A tyrosine on a helix, with histidines and arginines nearby, marks the binding site on this target, a methyltransferase FkbM domain-containing protein from Rhodobacterales.

The target sequence is: MPGADGARAVKNTDESHPANEFGRYCVPPGPEAHPAALSVIPGRVREPETLRFMRARAGDGDIIHAGTFLGDFLPALSFAMAQGRRVRVFEPNPGSFNAARRAVALNGLGNVTLTKAALSNREGSLLFRTRDGEGHSPGGLSRVTEDPGEVQAVMPDVVAPLSRWVTILRFDVEGHEKPALRGAYHRIHRWKPTLILGYLGQQQWIRRSFRGLGYRNVGKLHGIHVYACEDLEL

The starting design is a three-helix minibinder of 75 residues: MLTFNEILSEIFDLIGDDEELKAIWYEVWYAFEDEFGIDDDDGDDDDDEWSEEETEYMQKILEEFEELKKEKEKQ

Computed backbone of the complex, before any changes:
Amino acid sequence: MPGADGARAVKNTDESHPANEFGRYCVPPGPEAHPAALSVIPGRVREPETLRFMRARAGDGDIIHAGTFLGDFLPALSFAMAQGRRVRVFEPNPGSFNAARRAVALNGLGNVTLTKAALSNREGSLLFRTRDGEGHSPGGLSRVTEDPGEVQAVMPDVVAPLSRWVTILRFDVEGHEKPALRGAYHRIHRWKPTLILGYLGQQQWIRRSFRGLGYRNVGKLHGIHVYACEDLEL
Amino acid sequence: MLTFNEILSEIFDLIGDDEELKAIWYEVWYAFEDEFGIDDDDGDDDDDEWSEEETEYMQKILEEFEELKKEKEKQ
Repeated sequence: MPGADGARAVKNTDESHPANEFGRYCVPPGPEAHPAALSVIPGRVREPETLRFMRARAGDGDIIHAGTFLGDFLPALSFAMAQGRRVRVFEPNPGSFNAARRAVALNGLGNVTLTKAALSNREGSLLFRTRDGEGHSPGGLSRVTEDPGEVQAVMPDVVAPLSRWVTILRFDVEGHEKPALRGAYHRIHRWKPTLILGYLGQQQWIRRSFRGLGYRNVGKLHGIHVYACEDLEL
Repeated sequence: MLTFNEILSEIFDLIGDDEELKAIWYEVWYAFEDEFGIDDDDGDDDDDEWSEEETEYMQKILEEFEELKKEKEKQ
């Protein structure tokens, strides 16, 4: 008689994959109150005006997106891309990356490239602290360090051929936006993508770092500044 | 005379997708940032155009990339 370690069947229902108007998602278990999870669990869209704008603005170019969390933007962006264009996505946190990877699979997003890495101004390993031990979001006391807990870093200028037209950079990386932009100087100079940044402590840095390209603040989406080299209706 | 951004365009055309030249470019760019204080928080209000000094610096960098490209083509 075979051994009878009776594994109880684990209930597997669609309610473990909450949905909104764009797709289905996988929310990791746990008490963390991440804004993306707080939006998708009740079936809502996080930053609906940001998604509306990005879907319209992507045009015939690629999107580079960092800080995707559980991938709540990915179905909406993927379905809006022109044929042959891609959403290139970067998420260094293992839990968020796994959730985003599952969202890609659940929604069949064939034009999404998801990489477990941070965007930065250099290649190699960077150190992140993911929270302060109080369960707060990474934006509280998070910072890049050289200590254990390193994540892989890549530069936006090396993640795809520079001939790939990029129309949007959407970086929401809790204060790591400047290094990510510094790693993209060639791509920004060539294509002048619209910049949508979750945090940037000094807007003057954008104007100074990319002088003569025509970048200016064209408005806000959900309190986040948008920079472009042309006037845009947000 | 080329403007700063025209010089950058020339450098980027020489670099293309060559991984070695890309790495050299970022080392050069960071040295330029340090030399001219391009980092945040310096409070300078003249950020509308690149200066003549900054442009002359980058012109020399372009000449160096032209030589690097020429040397790579000989190999």

All structures here are predicted, and every binding outcome comes from scoring their interfaces, with nothing measured. Each mutant is made from the best design so far, called the parent sequence, and compared with it. Replacements are always in the binder, and residues numbered above 100 belong to the target.

What happens on changing aspartate 47 to serine, in the binder's long acidic loop?

Predicted affinity increases, and the mutant becomes the parent sequence. Asp47 only grazes target Arg211, whereas the Ser47 backbone hydrogen-bonds to Arg207 and Arg211. The backbone of binder Asp46 also gains a bond to Arg207. Removing one of many crowded negative charges may let the loop settle against these arginines.

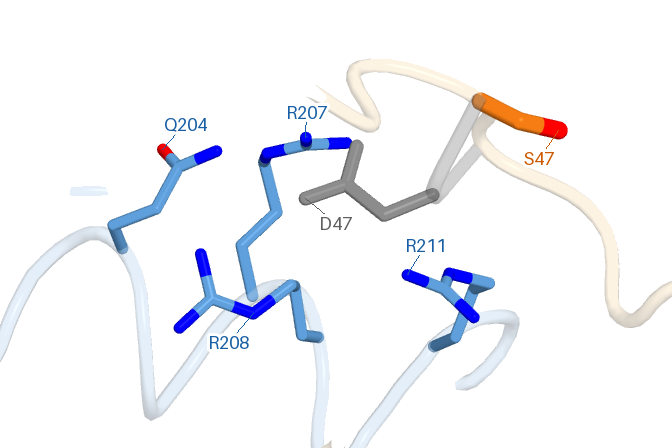
Aspartate 47 to serine, with the old side chain gray, the new one orange, and target Gln204, Arg207, Arg208 and Arg211 blue. In every panel, a dashed line is a polar contact in that particular model; the discussion ignores those that don't recur across predictions.

How about glycine 16 to alanine, in the loop after helix 1?

The mutant scores far below the parent sequence and is dropped. Gly16 lightly brushes target His186, while with alanine the binder cannot be placed reliably. Glycine allows backbone angles that other residues resist, and this turn may need them.

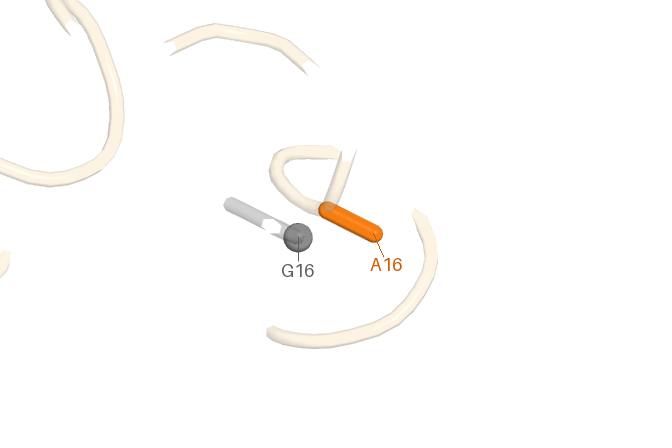
Glycine 16 to alanine, with no target residue close enough to draw.

What follows from pairing glutamate 27 to tyrosine with glutamate 54 to tryptophan?

Predicted affinity decreases sharply, and neither is kept. Glu27 in helix 2 has no lasting target contact, but Glu54 in helix 3 forms a salt bridge with target Arg211. The mutant has no dependable binding arrangement. Losing that charge pair is a plausible cause, though either replacement could be responsible.

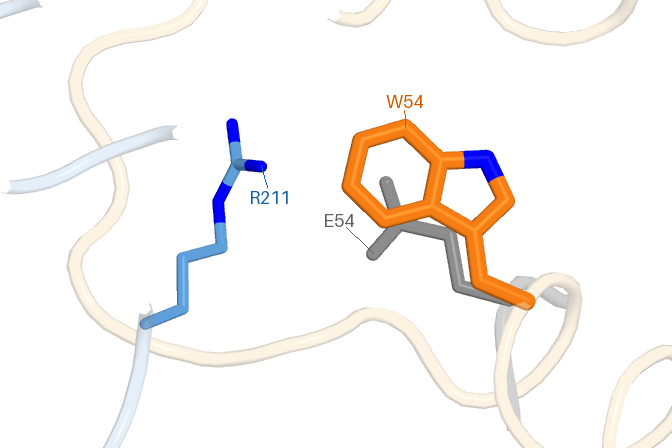
Glutamate 54 to tryptophan, beside target Arg211.

How does isoleucine 38 to leucine fare in the long loop?

It scores about level with the parent sequence, so isoleucine stays. Ile38 rests against target Ser209, while leucine skims Trp205, Arg208 and Arg211. These similarly sized hydrophobic side chains appear interchangeable here.

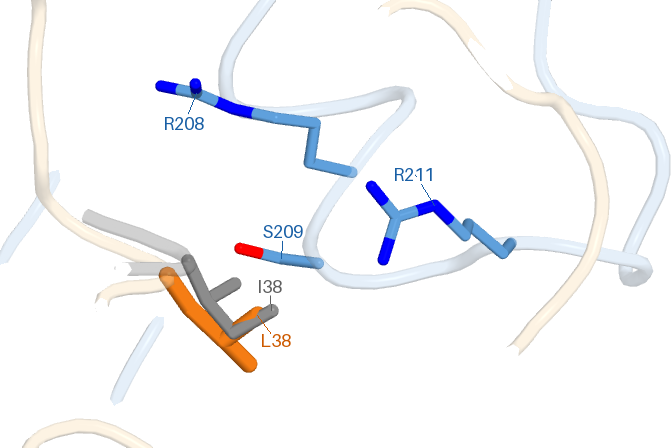
Isoleucine 38 to leucine, near target Arg208, Ser209 and Arg211.

What does tyrosine 26 to asparagine do in helix 2?

Predicted affinity hardly changes, and tyrosine is retained. Tyr26 lies against target Met155, Asp157 and Gly183, hydrogen-bonding to Asp157 and the backbones of Gly183 and Tyr185. Asparagine makes only glancing contacts. Binder Tyr30, Asp39 and Asp46 also lose hydrogen bonds, while Ile38 gains packing against Arg208. The contacts do not explain why so much loss is tolerated.

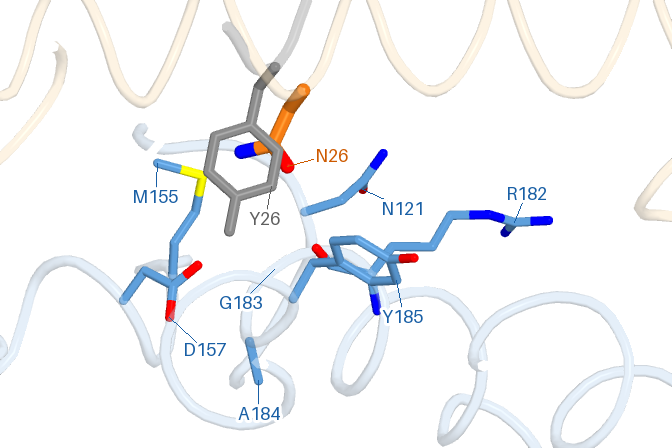
Tyrosine 26 to asparagine, among target residues including Met155, Asp157, Gly183 and Tyr185.

And alanine 23 to glycine, in the same helix?

The mutant roughly ties with the parent sequence and is set aside. Neither residue holds a contact with the target, and glycine's tendency to loosen helices has no evident cost.

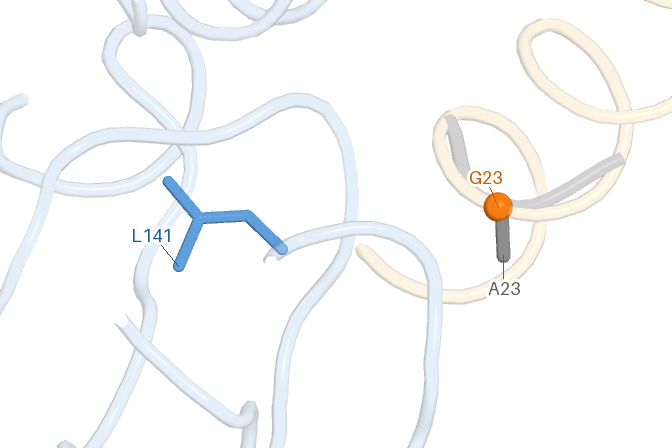
Alanine 23 to glycine, with target Leu141.

What about alanine 23 to arginine?

Predicted affinity again holds steady, and alanine remains. Even this long, charged side chain finds no consistent partner, suggesting that the position lies outside the working interface.

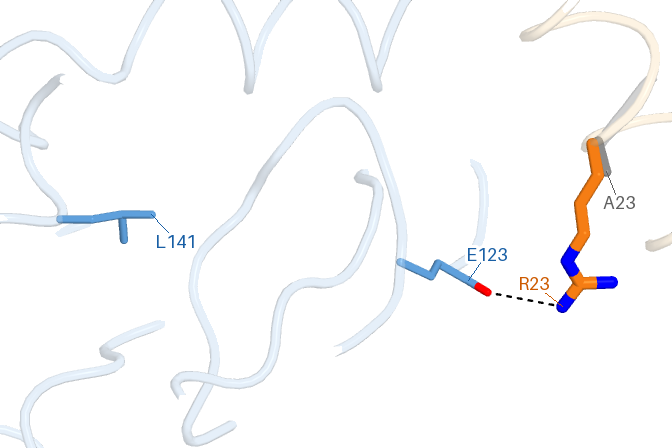
Alanine 23 to arginine, with target Glu123 and Leu141.

How do tyrosine 26 to tryptophan and isoleucine 38 to glutamine fare together?

They score far below the parent sequence and are discarded. Tyr26 normally sits by target Met155 and Asp157, and Ile38 against Ser209, but the mutant yields no trustworthy complex. A larger ring might crowd the first site, or a polar amide might suit the second poorly; the effects cannot be separated.

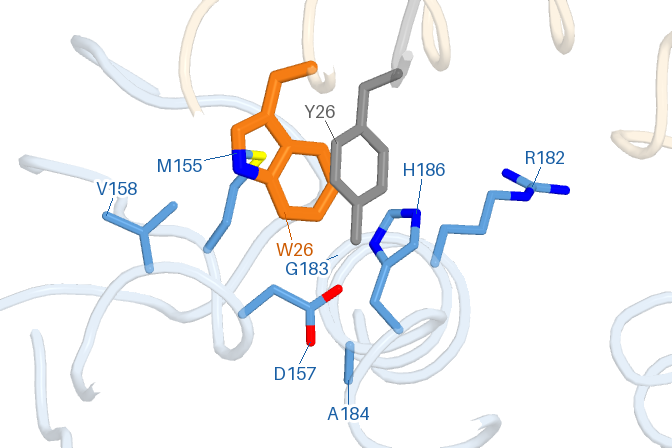
Tyrosine 26 to tryptophan, among target residues including Met155, Asp157, Gly183 and His186.

What comes of aspartate 39 to phenylalanine, in the long loop?

This mutant scores above the parent sequence and takes its place. Asp39 makes a salt bridge with target Lys178 and a hydrogen bond to Trp205. Phe39 instead nestles among Arg182, Tyr185, Trp205 and Ser209, bonding to Trp205 through its backbone. Covering this partly aromatic patch is probably worth more than the charge pair.

Elsewhere, binder Trp25 engages His186 and the Asn5 backbone bonds to His189. Leu8 and Phe12 leave Tyr185, and Asp17 loses its bond to the Leu162 backbone.

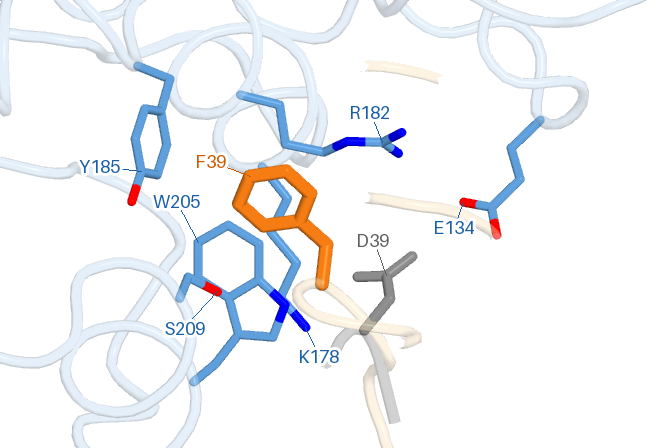
Aspartate 39 to phenylalanine, among target residues including Lys178, Arg182, Tyr185, Trp205 and Ser209.

What is the effect of aspartate 42 to glutamate, further along that loop?

Predicted affinity is essentially unchanged, and aspartate stays. Asp42 has only a faint contact with target Arg208, and the longer acid has no stable one, so little seems to be at stake.

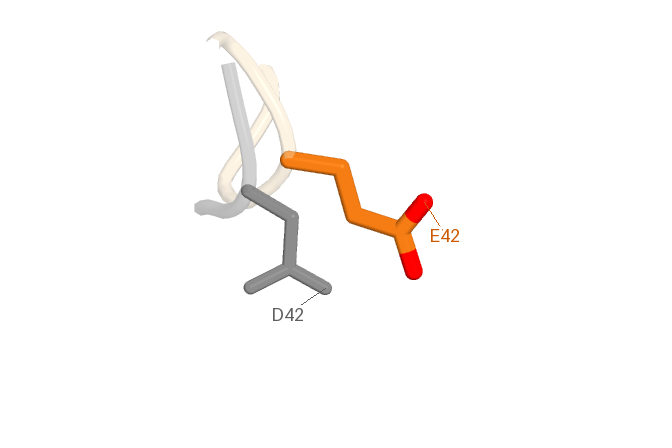
Aspartate 42 to glutamate, with no target residue near enough to show.

Where does isoleucine 38 to tyrosine land?

It scores far below the parent sequence and is rejected. Ile38 now only skirts target Arg208, Ser209 and Arg211, whereas tyrosine presses against Arg211 and hydrogen-bonds to it. Binder Asp17 and Tyr26 also gain contacts, but Trp25 and Trp29 both lose hold of His186. The bulkier residue may shift the binder, gaining a local bond at the expense of more valuable packing.

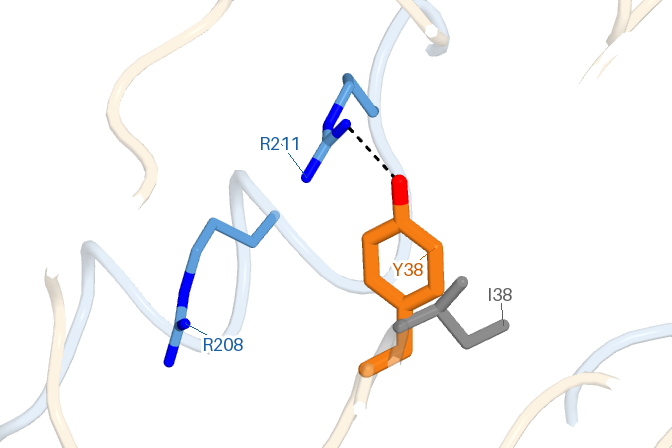
Isoleucine 38 to tyrosine, beside target Arg208 and Arg211.

What if tryptophan 29 to tyrosine, in helix 2, accompanies aspartate 46 to serine, in the loop?

Predicted affinity decreases steeply, so the parent sequence stands. Trp29 spans target Tyr185 and His186, while tyrosine reaches only Tyr185. Ser46 gives up slight contacts with Gln204 and Arg207. Despite gains elsewhere, binder Trp25 leaves His186 and Asp48 loses its backbone bond to Gly212. Uncovering His186 may again matter, but neither replacement is tested alone.

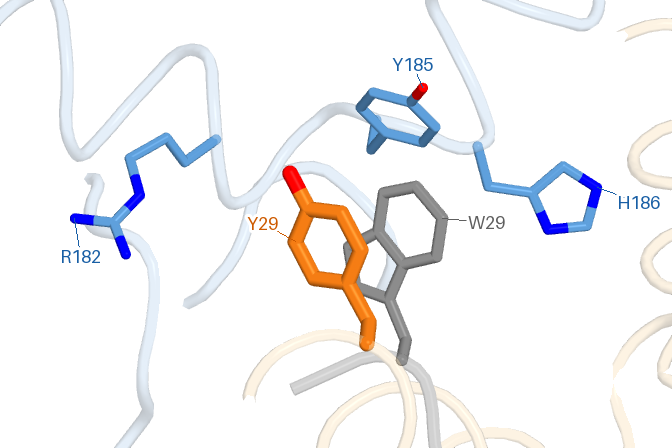
Tryptophan 29 to tyrosine, with target Arg182, Tyr185 and His186.

How does the binder respond to tryptophan 25 to tyrosine plus glycine 43 to serine?

Predicted affinity increases, and both enter the parent sequence. In helix 2, Tyr25 preserves the packing and hydrogen bond that tryptophan makes with target His186. In the loop, Ser43 sits against Arg208, where glycine merely brushes it and Gln204. Either a better-fitting ring or a firmer loop could account for the gain.

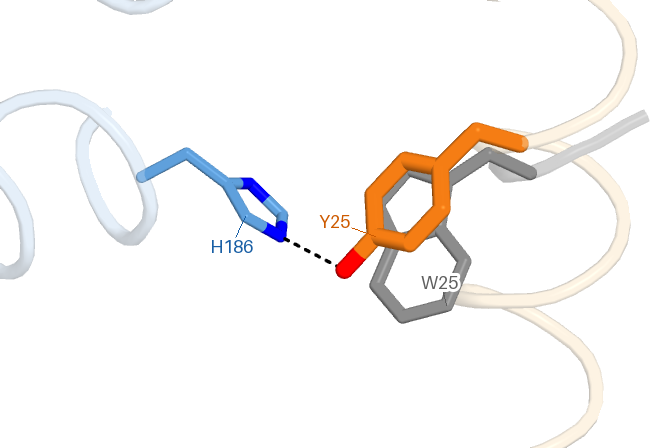
Tryptophan 25 to tyrosine, beside target His186.

What results from serine 47 to glycine together with glutamate 67 to lysine?

The pair scores on a par with the parent sequence and is not adopted. Serine and glycine at position 47 both just graze target Arg208 and Arg211, and position 67 in helix 3 has no regular partner either way. Binder Leu8 regains contact with Tyr185, without apparent benefit.

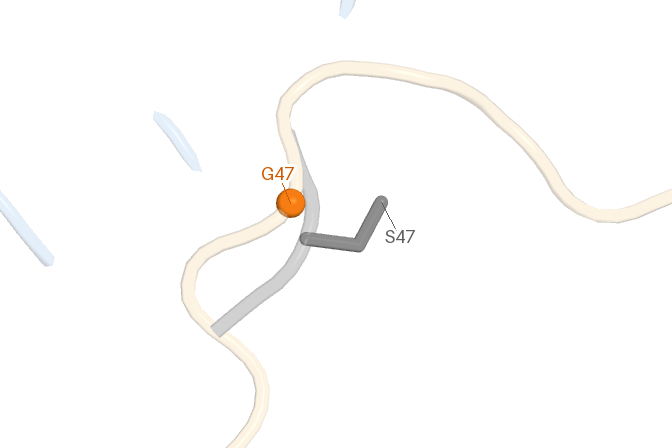
Serine 47 to glycine, with no target residue within drawing range.

What does phenylalanine 12 to leucine do in helix 1?

The mutant scores above the parent sequence and is carried forward. Phe12 contacts target Leu162 and His186. Leucine keeps only His186, while binder Ser9 gains a hydrogen bond to His189. The smaller side chain may let helix 1 sit more comfortably along the histidines.

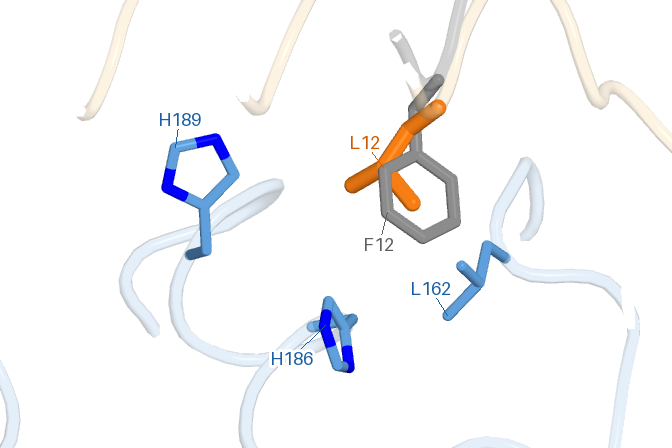
Phenylalanine 12 to leucine, with target Leu162, His186 and His189.

How does isoleucine 38 to aspartate turn out?

Predicted affinity decreases greatly, and isoleucine is kept. Its light contacts with target Ser209 and Arg211 vanish, and aspartate pairs steadily with none of the nearby arginines. Binder Leu8 and Trp50 gain packing against Tyr185, but Phe39 loses it, Tyr26 loses a hydrogen bond to His186, and Ser43 leaves Arg208. With leucine tolerated and tyrosine not, position 38 may need an aliphatic side chain to shape the loop.

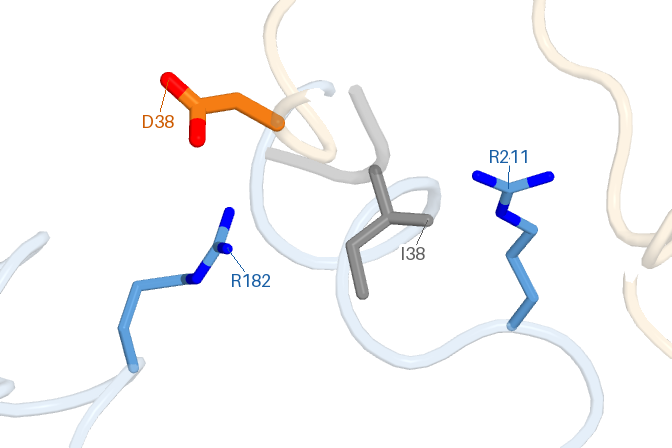
Isoleucine 38 to aspartate, near target Arg182 and Arg211.

What happens with glutamate 19 to glutamine, in helix 2?

It scores much like the parent sequence, which is retained. Neither side chain consistently reaches the target, so this charge seems unimportant to the interface.

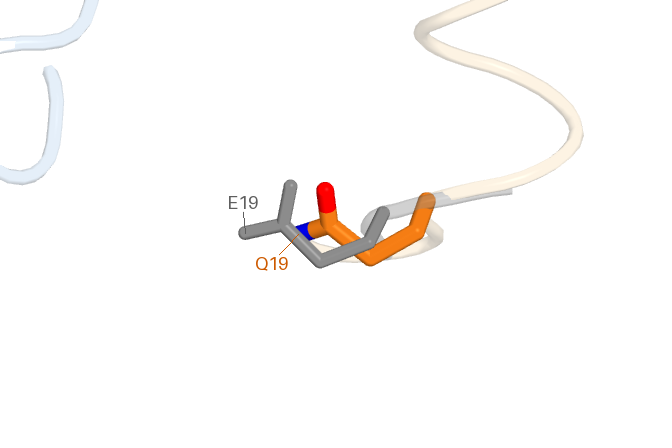
Glutamate 19 to glutamine, with no target residue close enough to appear.

The best design overall scores far above the start and has a confidently predicted interface. It combines phenylalanine 12 to leucine, tryptophan 25 to tyrosine, aspartate 39 to phenylalanine, glycine 43 to serine and aspartate 47 to serine.

Its sequence is: MLTFNEILSEILDLIGDDEELKAIYYEVWYAFEDEFGIFDDDSDDDSDEWSEEETEYMQKILEEFEELKKEKEKQ

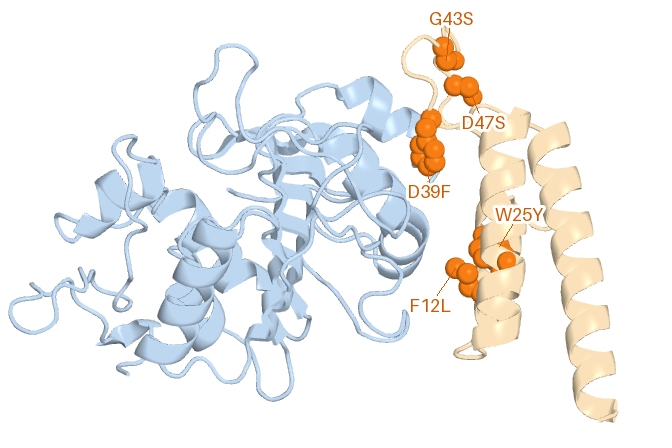
The whole final complex, with the target pale blue, the binder pale orange and side chains that differ from the start as orange spheres.

What, then, does this target want from a binder?

The predictions favor covering target Tyr185 and His186 with aromatic and aliphatic side chains. Binder Trp29 spans both, Phe39 lies among Tyr185, Trp205 and Arg182, and Leu8, Leu12, Tyr25 and Tyr26 gather at His186, with Ser9 bonding to His189. Around this core, the best model pairs binder acids with target bases: Glu33 with Arg182, Asp41 with Lys178, and Asp45 and Glu54 with Arg211. Yet acid is not preferred everywhere, since phenylalanine at 39 and serine at 47 each score above aspartate.

The predictions also favor glycine at 16 and isoleucine or leucine at 38, although these residues make little contact. They argue against alanine at 16 and tyrosine or aspartate at 38. Less certainly, because the evidence comes from paired replacements, they disfavor tryptophan at 26 or 54 and tyrosine at 29.